# Side-chain replacements in a nanobody against ATP synthase subunit F

The target is ATP synthase subunit F from an Oscillospiraceae bacterium, possibly a single domain of it: MKIKLLTSRTDASIGLRLAGVETVLVRTADQAVKAIEELRSQQDTGLLLITAEMENWCAEQLAAIRKNGRPLVTSVPDSKNGFNQSDTISDYIKNAIGIQID

The starting binder is a nanobody (VHH): DVQLQASGGGSVQAGGSLRLSCVASQNISDLIAMGWYRQVPGSQRERVALIFGDITTYAGSVEGRFTISRDNAKNSIYLQMNNLKPEDSAVYYCRANEGRPYWGQGTQVTVSS

A model of the two together, with the target as the first chain:
């Protein structure tokens, strides 16, 4: 199973890449849609992390993924400041998965 | 549709151990989140443990005592329950999350003092 970040934010990409998360950095809605379609064709992603702008750029694709249920989609903060309540990015992700599944 | 068959419940004295098993009707993969929940009469089901790929999480009340595991070759997940306490007594349900939740039937765990 792979965990991937899809983001338009350079700081989110760097932050999660330093934490060992595979990241896809995109600058346009078209790039984001292409990235999601490639991810879906590979079928090895279990968890897709996104930053807020992806909800707008990939709304249709994200709706289809959520309806299908694979991969799981979890929003993460644009910057590390949004992890204030968690000791690590790993703890944030574990908590977010639990909330989303429940 | 995923069908889940839970087993391994029973009666045990406090401090004892039990191992629950849940068998799925189709291949489970590390791409499917699965878990164990429990329910005491008059209360809502609560999540006890979750497994998703290499990620595992536990309720605080069971952390350090319970271990969830997955065996994809047997299409199964397990819950090893050690150092059982009377407050662990409940009906235990397994769950798979693939597009929507799928539940197994419950298996009763009873821990006597």
């Amino acid at each position: 199973m792979k965990i991937k970040l899809l983001t338009s934010r350079t700081d989110a990409s760097i932050g999660l890449r330093l934490a060992g998360v595979e990241t896809v950095l995109v600058r346009t809605a078209d790039q984001a849609v292409k990235a999601i379609e490639e991810l879906r064709s590979q079928q090895d992603t279990g968890l897709l992390l996104i930053t807020a702008e992806m909800e707008n750029w990939c709304a249709e694709q994200l709706a289809a993924i959520r309806k299908n249920g694979r991969p799981l989609v979890t929003s993460v903060p644009d910057s590390k400041n949004g992890f204030n309540q968690s000791d690590t990015i790993s703890d944030y992700i574990k908590n977010a998965i639990g909330i989303q599944i429940d | 549709d995923v069908q889940l068959q839970a087993s391994g419940g029973g009666s045990v004295q406090a401090g004892g151990s039990l191992r629950l098993s849940c068998v799925a009707s189709q291949n489970i993969s590390d791409l499917i989140a699965m878990g164990w929940y429990r329910q005491v009469p008059g209360s809502q089901r609560e999540r006890v443990a979750l497994i998703f790929g290499d990620i595992t999480t536990y309720a605080g009340s069971v952390e350090g005592r319970f271990t969830i595991s997955r065996d994809n070759a047997k299409n199964s997940i397990y819950l090893q329950m050690n150092n059982l306490k009377p407050e662990d007594s409940a009906v235990y349900y397994c769950r798979a999350n693939e597009g929507r939740p799928y539940w197994g039937q419950g298996t009763q765990v009873t821990v006597s003092s």

Numbering runs sequentially along each chain, without an antibody scheme. All structures and reported effects are computed, and none is measured.

The site joins a hydrophobic patch on the target (Met1, Gly46, Leu47, Leu72 and helix residue Ile97) to its C-terminal Ile101 and Asp102, with Arg70 and Lys94 nearby. The binder's CDR1 lies near Met1, CDR2 covers the patch and Lys94, and CDR3 reaches Arg70 and Ile101. Framework residues Tyr37 and Arg47 of the binder engage the target's Asp102.

Every replacement is in the binder. Each mutant is built on and compared with the baseline, the best design so far.

## The hydrophobic patch and the Arg70 loop

With Phe52Met in CDR2, the binder is expected to bind less tightly. Methionine keeps the target's Gly46, Leu47 and Ile97 and reaches Ile3, but gives up Met1 and Leu72. CDR1 also leaves Met1, making new contacts with Gly46, Arg70 and Leu72. The flexible side chain may fill the patch less firmly than the ring does.

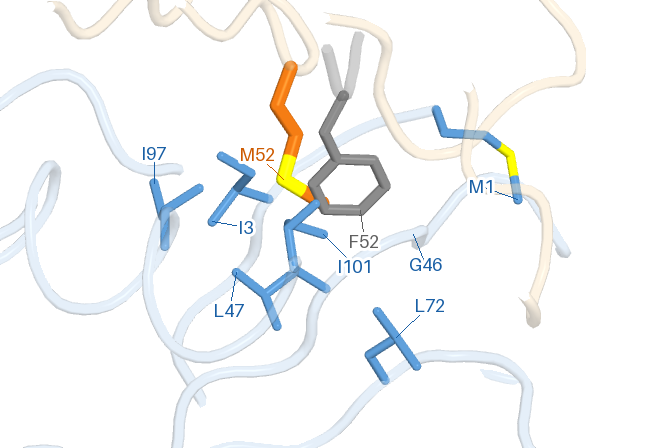
Phe52Met near target Met1, Ile3, Leu47, Leu72 and Ile97, with the old side chain gray, the new one orange and target residues blue. These views use one predicted model apiece and draw its polar contacts as dashes; the text counts only contacts that most of the models share.

The CDR3 replacement Glu98Ile sharply worsens predicted affinity. Glutamate forms a salt bridge with the target's Arg70, whereas the mutant has no reliable modelled placement. A branched hydrocarbon is plausibly a poor neighbor for that charged group.

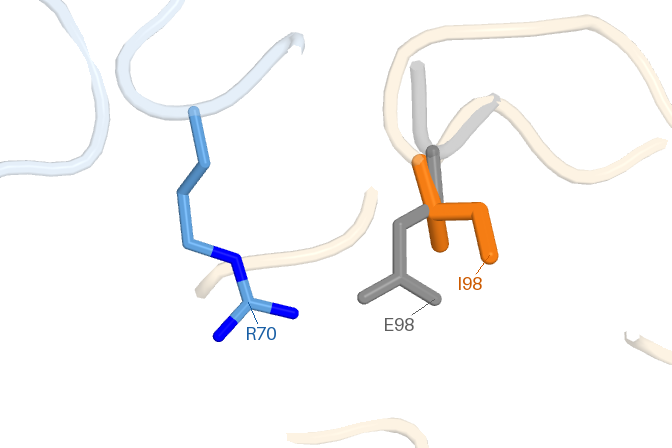
Glu98Ile beside target Arg70, with the mutant overlaid on the baseline pose.

The mutant combining Ala33Glu, Thr56Gly and Gly99Thr is predicted to bind far less strongly. In the baseline, Ala33 rests against the target's Ile101, Thr56 grazes Lys94, and Gly99 skims Lys67 through Gly69. The mutant's docking is uncertain. A charge against Ile101 could be costly, but no replacement is tested alone.

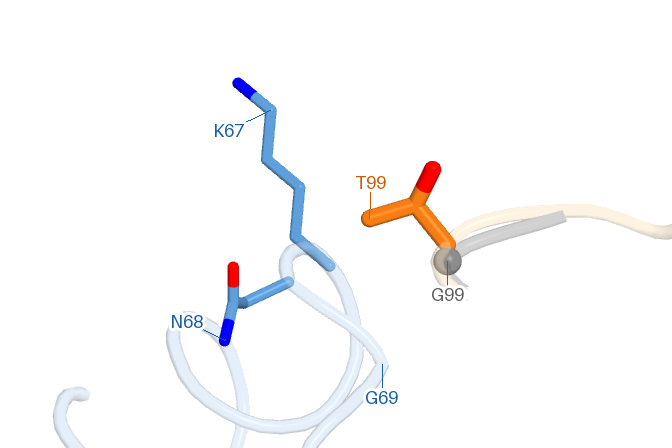
Gly99Thr near target Lys67, Asn68 and Gly69, with the mutant overlaid on the baseline pose.

Leu31Phe, Thr57Ile and Gly99Ser together look roughly neutral in the calculation. Leu31 in CDR1 contacts the target's Met1, Asp44 and Arg70, but neither Phe31 nor Ser99 holds a consistent contact. Ile57 in CDR2 adds the target's Ile97 to Lys94, and binder Arg95 gains a salt bridge with Asp102. Gains and losses may cancel.

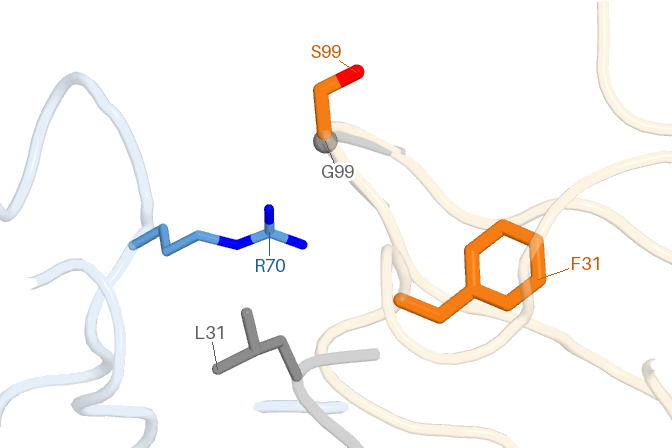
Leu31Phe and Gly99Ser near target Arg70, with the baseline binder overlaid on the mutant's pose.

With Leu31Asp, weaker binding is expected. Aspartate retains the target's Met1 and forms a salt bridge with Arg70, but loses Asp44, while binder Asp30 loses its hydrogen bond to the Met1 backbone. The cost of desolvating an acid near Asp44 may outweigh the new ion pair.

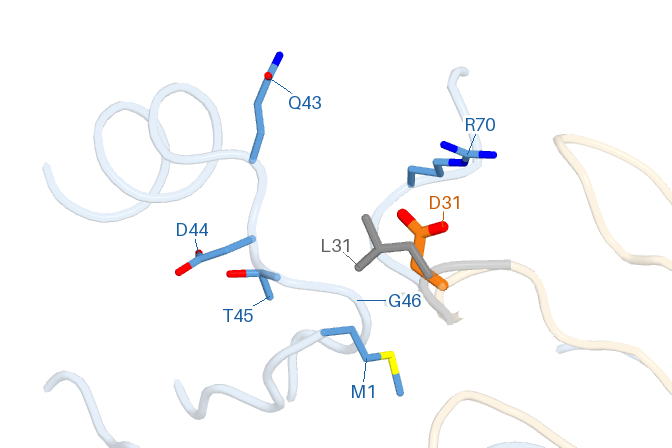
Leu31Asp among target Met1, Asp44, Gly46 and Arg70.

## The Lys94 helix and the edges of the site

Ile55Phe in CDR2 lowers predicted affinity. Isoleucine lies against the target's Lys94, and with phenylalanine the model finds no dependable binding position. The rigid ring may be too large for the space beside the helix.

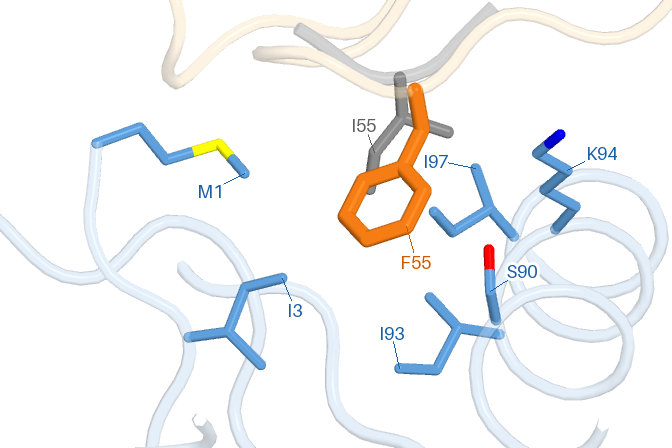
Ile55Phe near target Ile3, Ile93, Lys94 and Ile97.

The Gly99Asn mutant is predicted to bind about as strongly as the baseline. Glycine only brushes the target's Lys67, Asn68 and Gly69, and asparagine stays similarly distant from Lys67 and Asn68. This edge of CDR3 appears to accommodate an amide without using it.

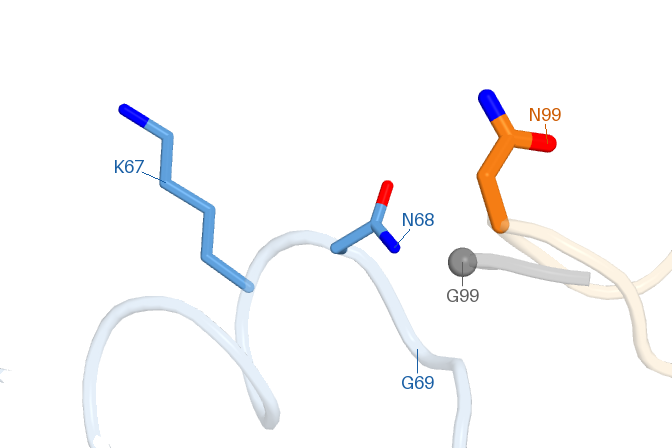
Gly99Asn beside target Lys67, Asn68 and Gly69.

Glu98His makes little difference to computed binding. The salt bridge with the target's Arg70 gives way to a marginal contact, binder Asp30 leaves Met1, and Leu31 leaves Arg70. The bridge therefore seems dispensable, and the earlier isoleucine result may instead reflect lost polarity or a branched shape.

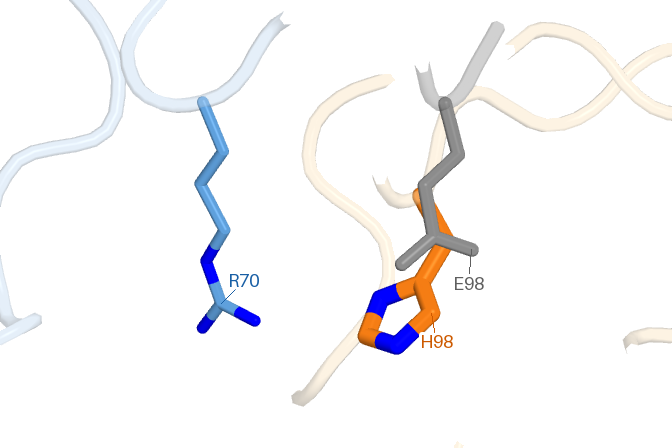
Glu98His beside target Arg70.

With Leu31Phe alone, the binder is expected to bind less tightly. The ring retains only a faint contact with the target's Met1. Binder Asp30 moves from Met1 to Arg70, Ile32 gains Gly46 and Arg70, and Phe52 loses Leu72. The ring seems to fit poorly, which suggests that Thr57Ile or Gly99Ser offsets it in the earlier combination.

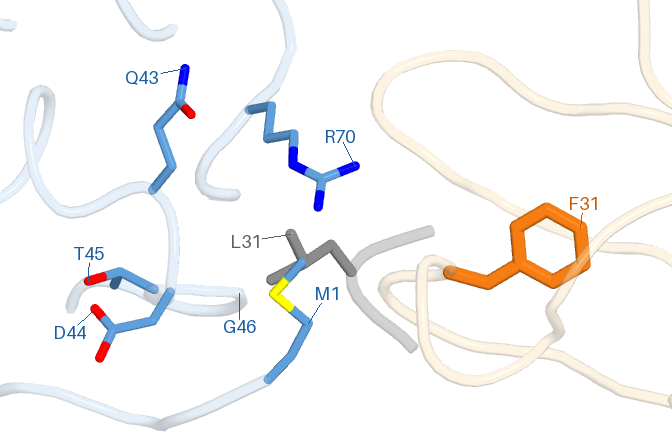
Leu31Phe near target Met1, Asp44, Gly46 and Arg70.

Thr57Val leaves predicted affinity essentially unchanged. Valine has nearly the same shape as threonine and rests on the target's Lys94 in its place, so the hydroxyl appears to contribute little.

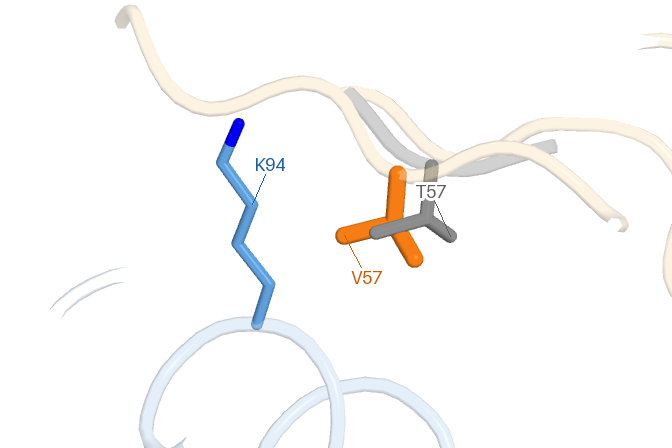
Thr57Val against target Lys94.

The Thr57Tyr mutant is modelled as binding less strongly. Tyrosine only grazes the target's Lys94, where threonine sits snugly. A compact, branched side chain apparently suits the lysine's hydrocarbon stem better than a large ring does.

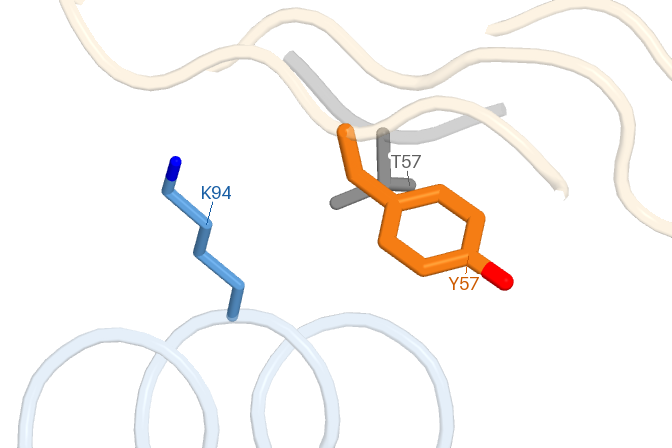
Thr57Tyr beside target Lys94.

## The Ile3 strand and the target's C-terminus

Phe52Ile, Gly53Ser and Asn97Arg together strengthen computed binding. The binder shifts, and Ile52 contacts the target's Ile3 and Ile101 in place of the patch that phenylalanine covers. Ser53 also meets Ile3, whereas glycine only skims Met1. In CDR3, asparagine's contact with Ile101 becomes an arginine hydrogen bond to that residue's backbone, plus a contact with Leu72.

In CDR1, Asp30 and Leu31 withdraw from the target's Met1, Ser29 hydrogen-bonds to it backbone to backbone, and Ile32 covers Gly46 and Leu72. The smaller residue at 52 may permit this reseating, but the contributions cannot be separated. All three replacements enter the baseline.

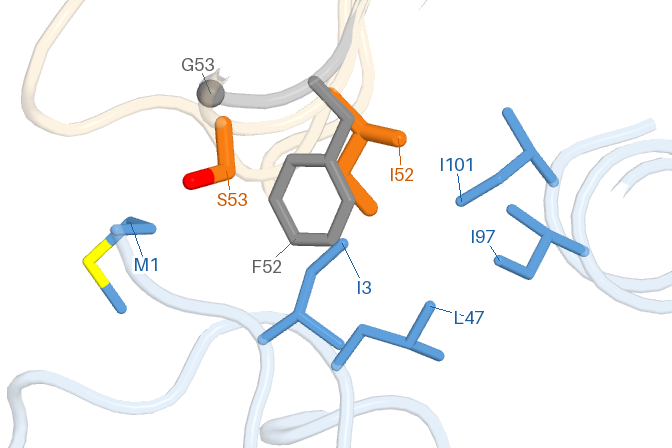
Phe52Ile and Gly53Ser near target Met1, Ile3, Leu47, Ile97 and Ile101, with the previous baseline overlaid on the new pose.

With Ala33Gly, Thr56Val and Arg95Lys, binding is expected to be far weaker. Gly33 loses the target's Ile101, and Val56 lacks even threonine's slight contact with Lys94. Lys95 in CDR3 keeps arginine's hydrogen bond to the Ile101 backbone but loses Asp102. Binder Ile52 gains Ile97, while Ile55 loses Ile89. A looser hold on the C-terminus is a plausible cause, though no single replacement can be blamed.

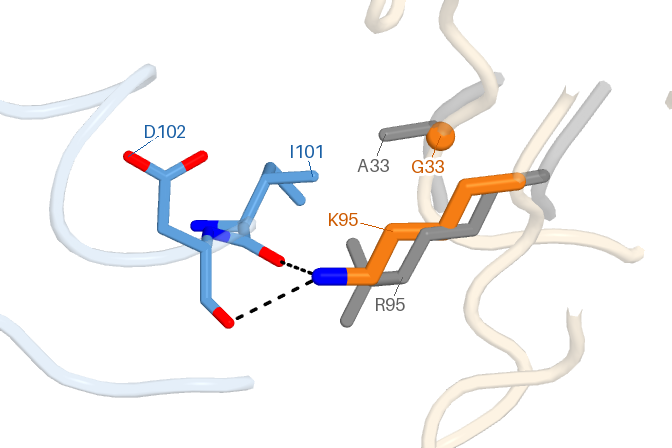
Arg95Lys and Ala33Gly near target Ile101 and Asp102.

Arg95Ser alone greatly reduces predicted affinity. Serine keeps neither the hydrogen bond to the target's Ile101 backbone nor the contact with Asp102. Binder Ala33 also loses Ile101, although Ile32 gains Arg70. Arginine's reach and positive charge appear important at this acidic chain end.

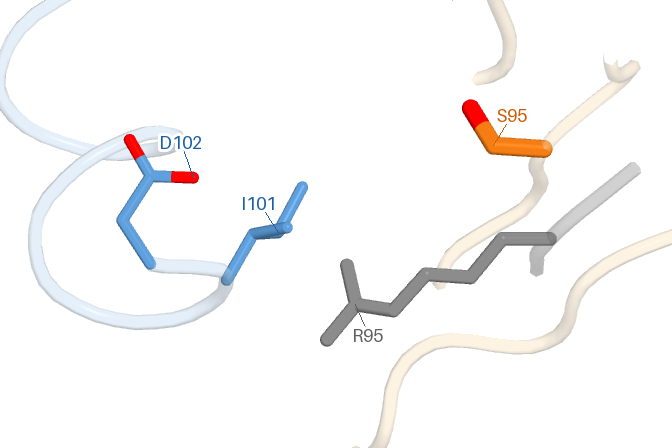
Arg95Ser near target Ile101 and Asp102.

The Ser53Tyr mutant is predicted to bind far less strongly. Serine fits against the target's Ile3, whereas the tyrosine mutant cannot be placed with confidence. The space beside this strand probably admits only a small residue.

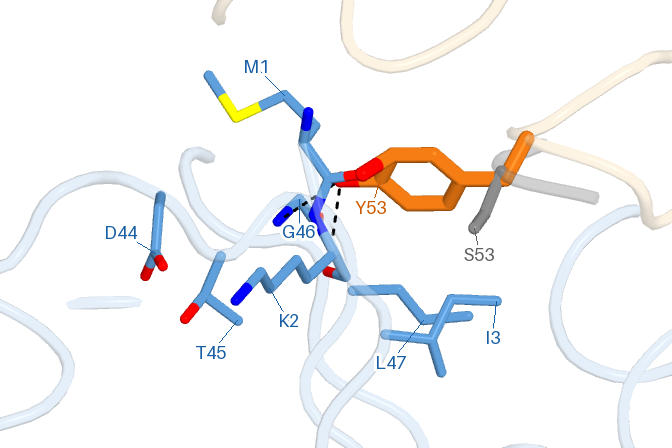
Ser53Tyr near target Met1, Ile3, Gly46 and Leu47.

Ser29Ala, Leu50Ile and Arg95Glu together bring a large drop in computed binding. The binder moves, Ala29 loses the backbone hydrogen bond to the target's Met1, and position 50 trades Ile101 for Ile97. Glu95 only grazes Ile101. Framework Tyr37 and Arg47 lose their hydrogen bonds to Asp102 and Gly98, respectively, despite new nonpolar contacts elsewhere. Repulsion between Glu95 and Asp102 would be consistent with the serine result, but is not isolated here.

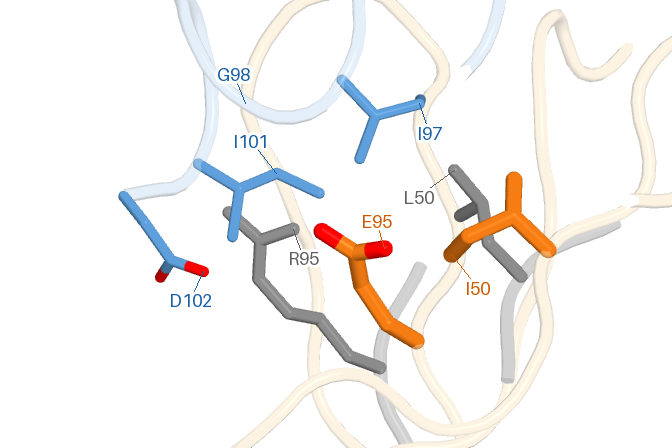
Leu50Ile and Arg95Glu near target Ile97, Gly98, Ile101 and Asp102.

## CDR3 and the helix face

With Gly99Ala, the binder is expected to bind more tightly. Glycine skims the target's Gly69 and Leu72, whereas alanine sits directly against Gly69. The methyl group may fill a small gap or stiffen the loop. The contacts explain this only partly, since binder Arg97 loses its hydrogen bond to Ile101 and the Glu98 backbone loses its bond to Arg70. Ala99 joins the baseline.

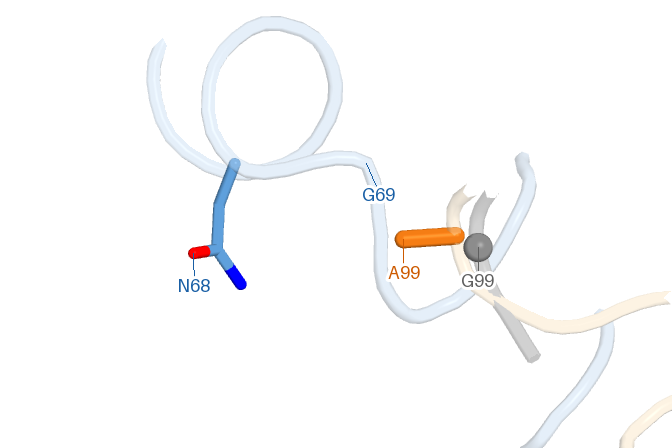
Gly99Ala beside target Asn68 and Gly69.

Combining Leu31Val, Thr57Glu and Arg95Tyr makes predicted affinity much worse. Position 31 remains at the fringe of the target's Met1. Glu57 has only slight contact with Lys94 despite their opposite charges, and the binder's Thr56 backbone loses its hydrogen bond to that lysine. Tyr95 lies against Ile101 and keeps the backbone hydrogen bond, but loses Asp102. Ile52 gains Ile97. Losses at either Lys94 or Asp102 could explain the result.

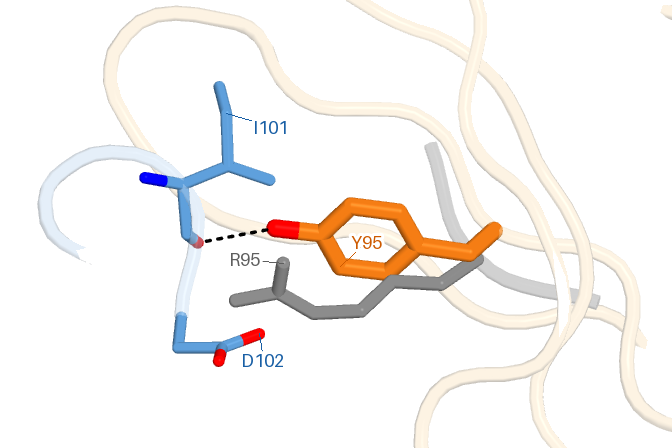
Arg95Tyr near target Ile101 and Asp102.

The Thr57Ile mutant is predicted to bind more strongly. Isoleucine preserves the contact with the target's Lys94 and extends to Ile97. Since valine is neutral on an earlier baseline, the benefit likely comes from the extra carbon reaching a hydrophobic neighbor. This fits its possible compensation for Leu31Phe, and Ile57 is retained.

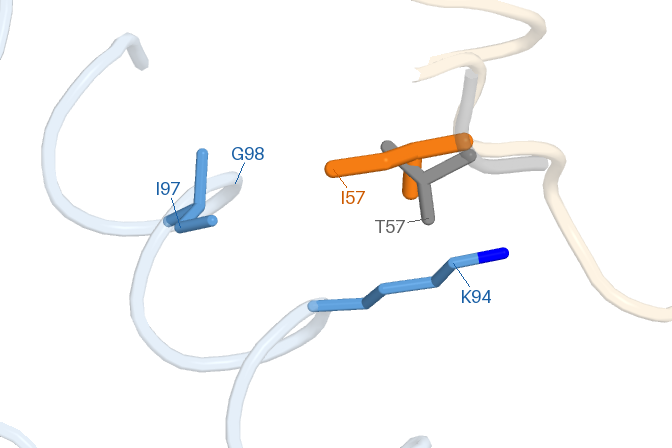
Thr57Ile near target Lys94, Ile97 and Gly98.

## The resulting complex

The best design carries Phe52Ile, Gly53Ser, Thr57Ile, Asn97Arg and Gly99Ala: DVQLQASGGGSVQAGGSLRLSCVASQNISDLIAMGWYRQVPGSQRERVALIISDITIYAGSVEGRFTISRDNAKNSIYLQMNNLKPEDSAVYYCRAREARPYWGQGTQVTVSS

Its predicted binding is far stronger than that of the starting nanobody, and its interface is modelled with confidence.

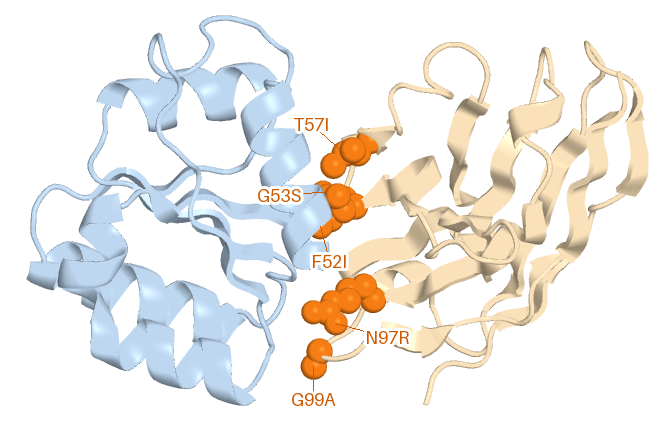
The final complex, with the target pale blue, the binder pale orange and side chains that differ from the start as orange spheres.

## What the predictions favor

At the target's C-terminus, the predictions favor arginine at binder position 95, which hydrogen-bonds to the Ile101 backbone and contacts Asp102. Every mutant lacking it fares far worse, although only serine is tested alone. Binder Ala33, Leu50 and Arg97 surround Ile101, while Tyr37 and Arg47, never varied, supply polar partners for Asp102.

On the hydrophobic surface, branched aliphatic side chains are favored. Binder Ile52 contacts the target's Ile3, Leu47, Ile97 and Ile101, Ile32 covers Gly46 and Leu72, Ile55 meets Ile3 and Ile89, and Ile57 spans Lys94 and Ile97. Small residues suit the close approaches, with Ser53 against Ile3 and Ala99 against Gly69. Ile52, Ser53 and Arg97 are supported only as a set. Beside the target's Arg70, position 98 accepts either glutamate or histidine.

The predictions disfavor aromatic rings at binder positions 31, 53, 55 and 57, methionine at 52, aspartate at 31 and isoleucine at 98. Overall, they favor closely fitted nonpolar contacts and an intact polar network at the target's C-terminus over added bulk or a new salt bridge at the rim.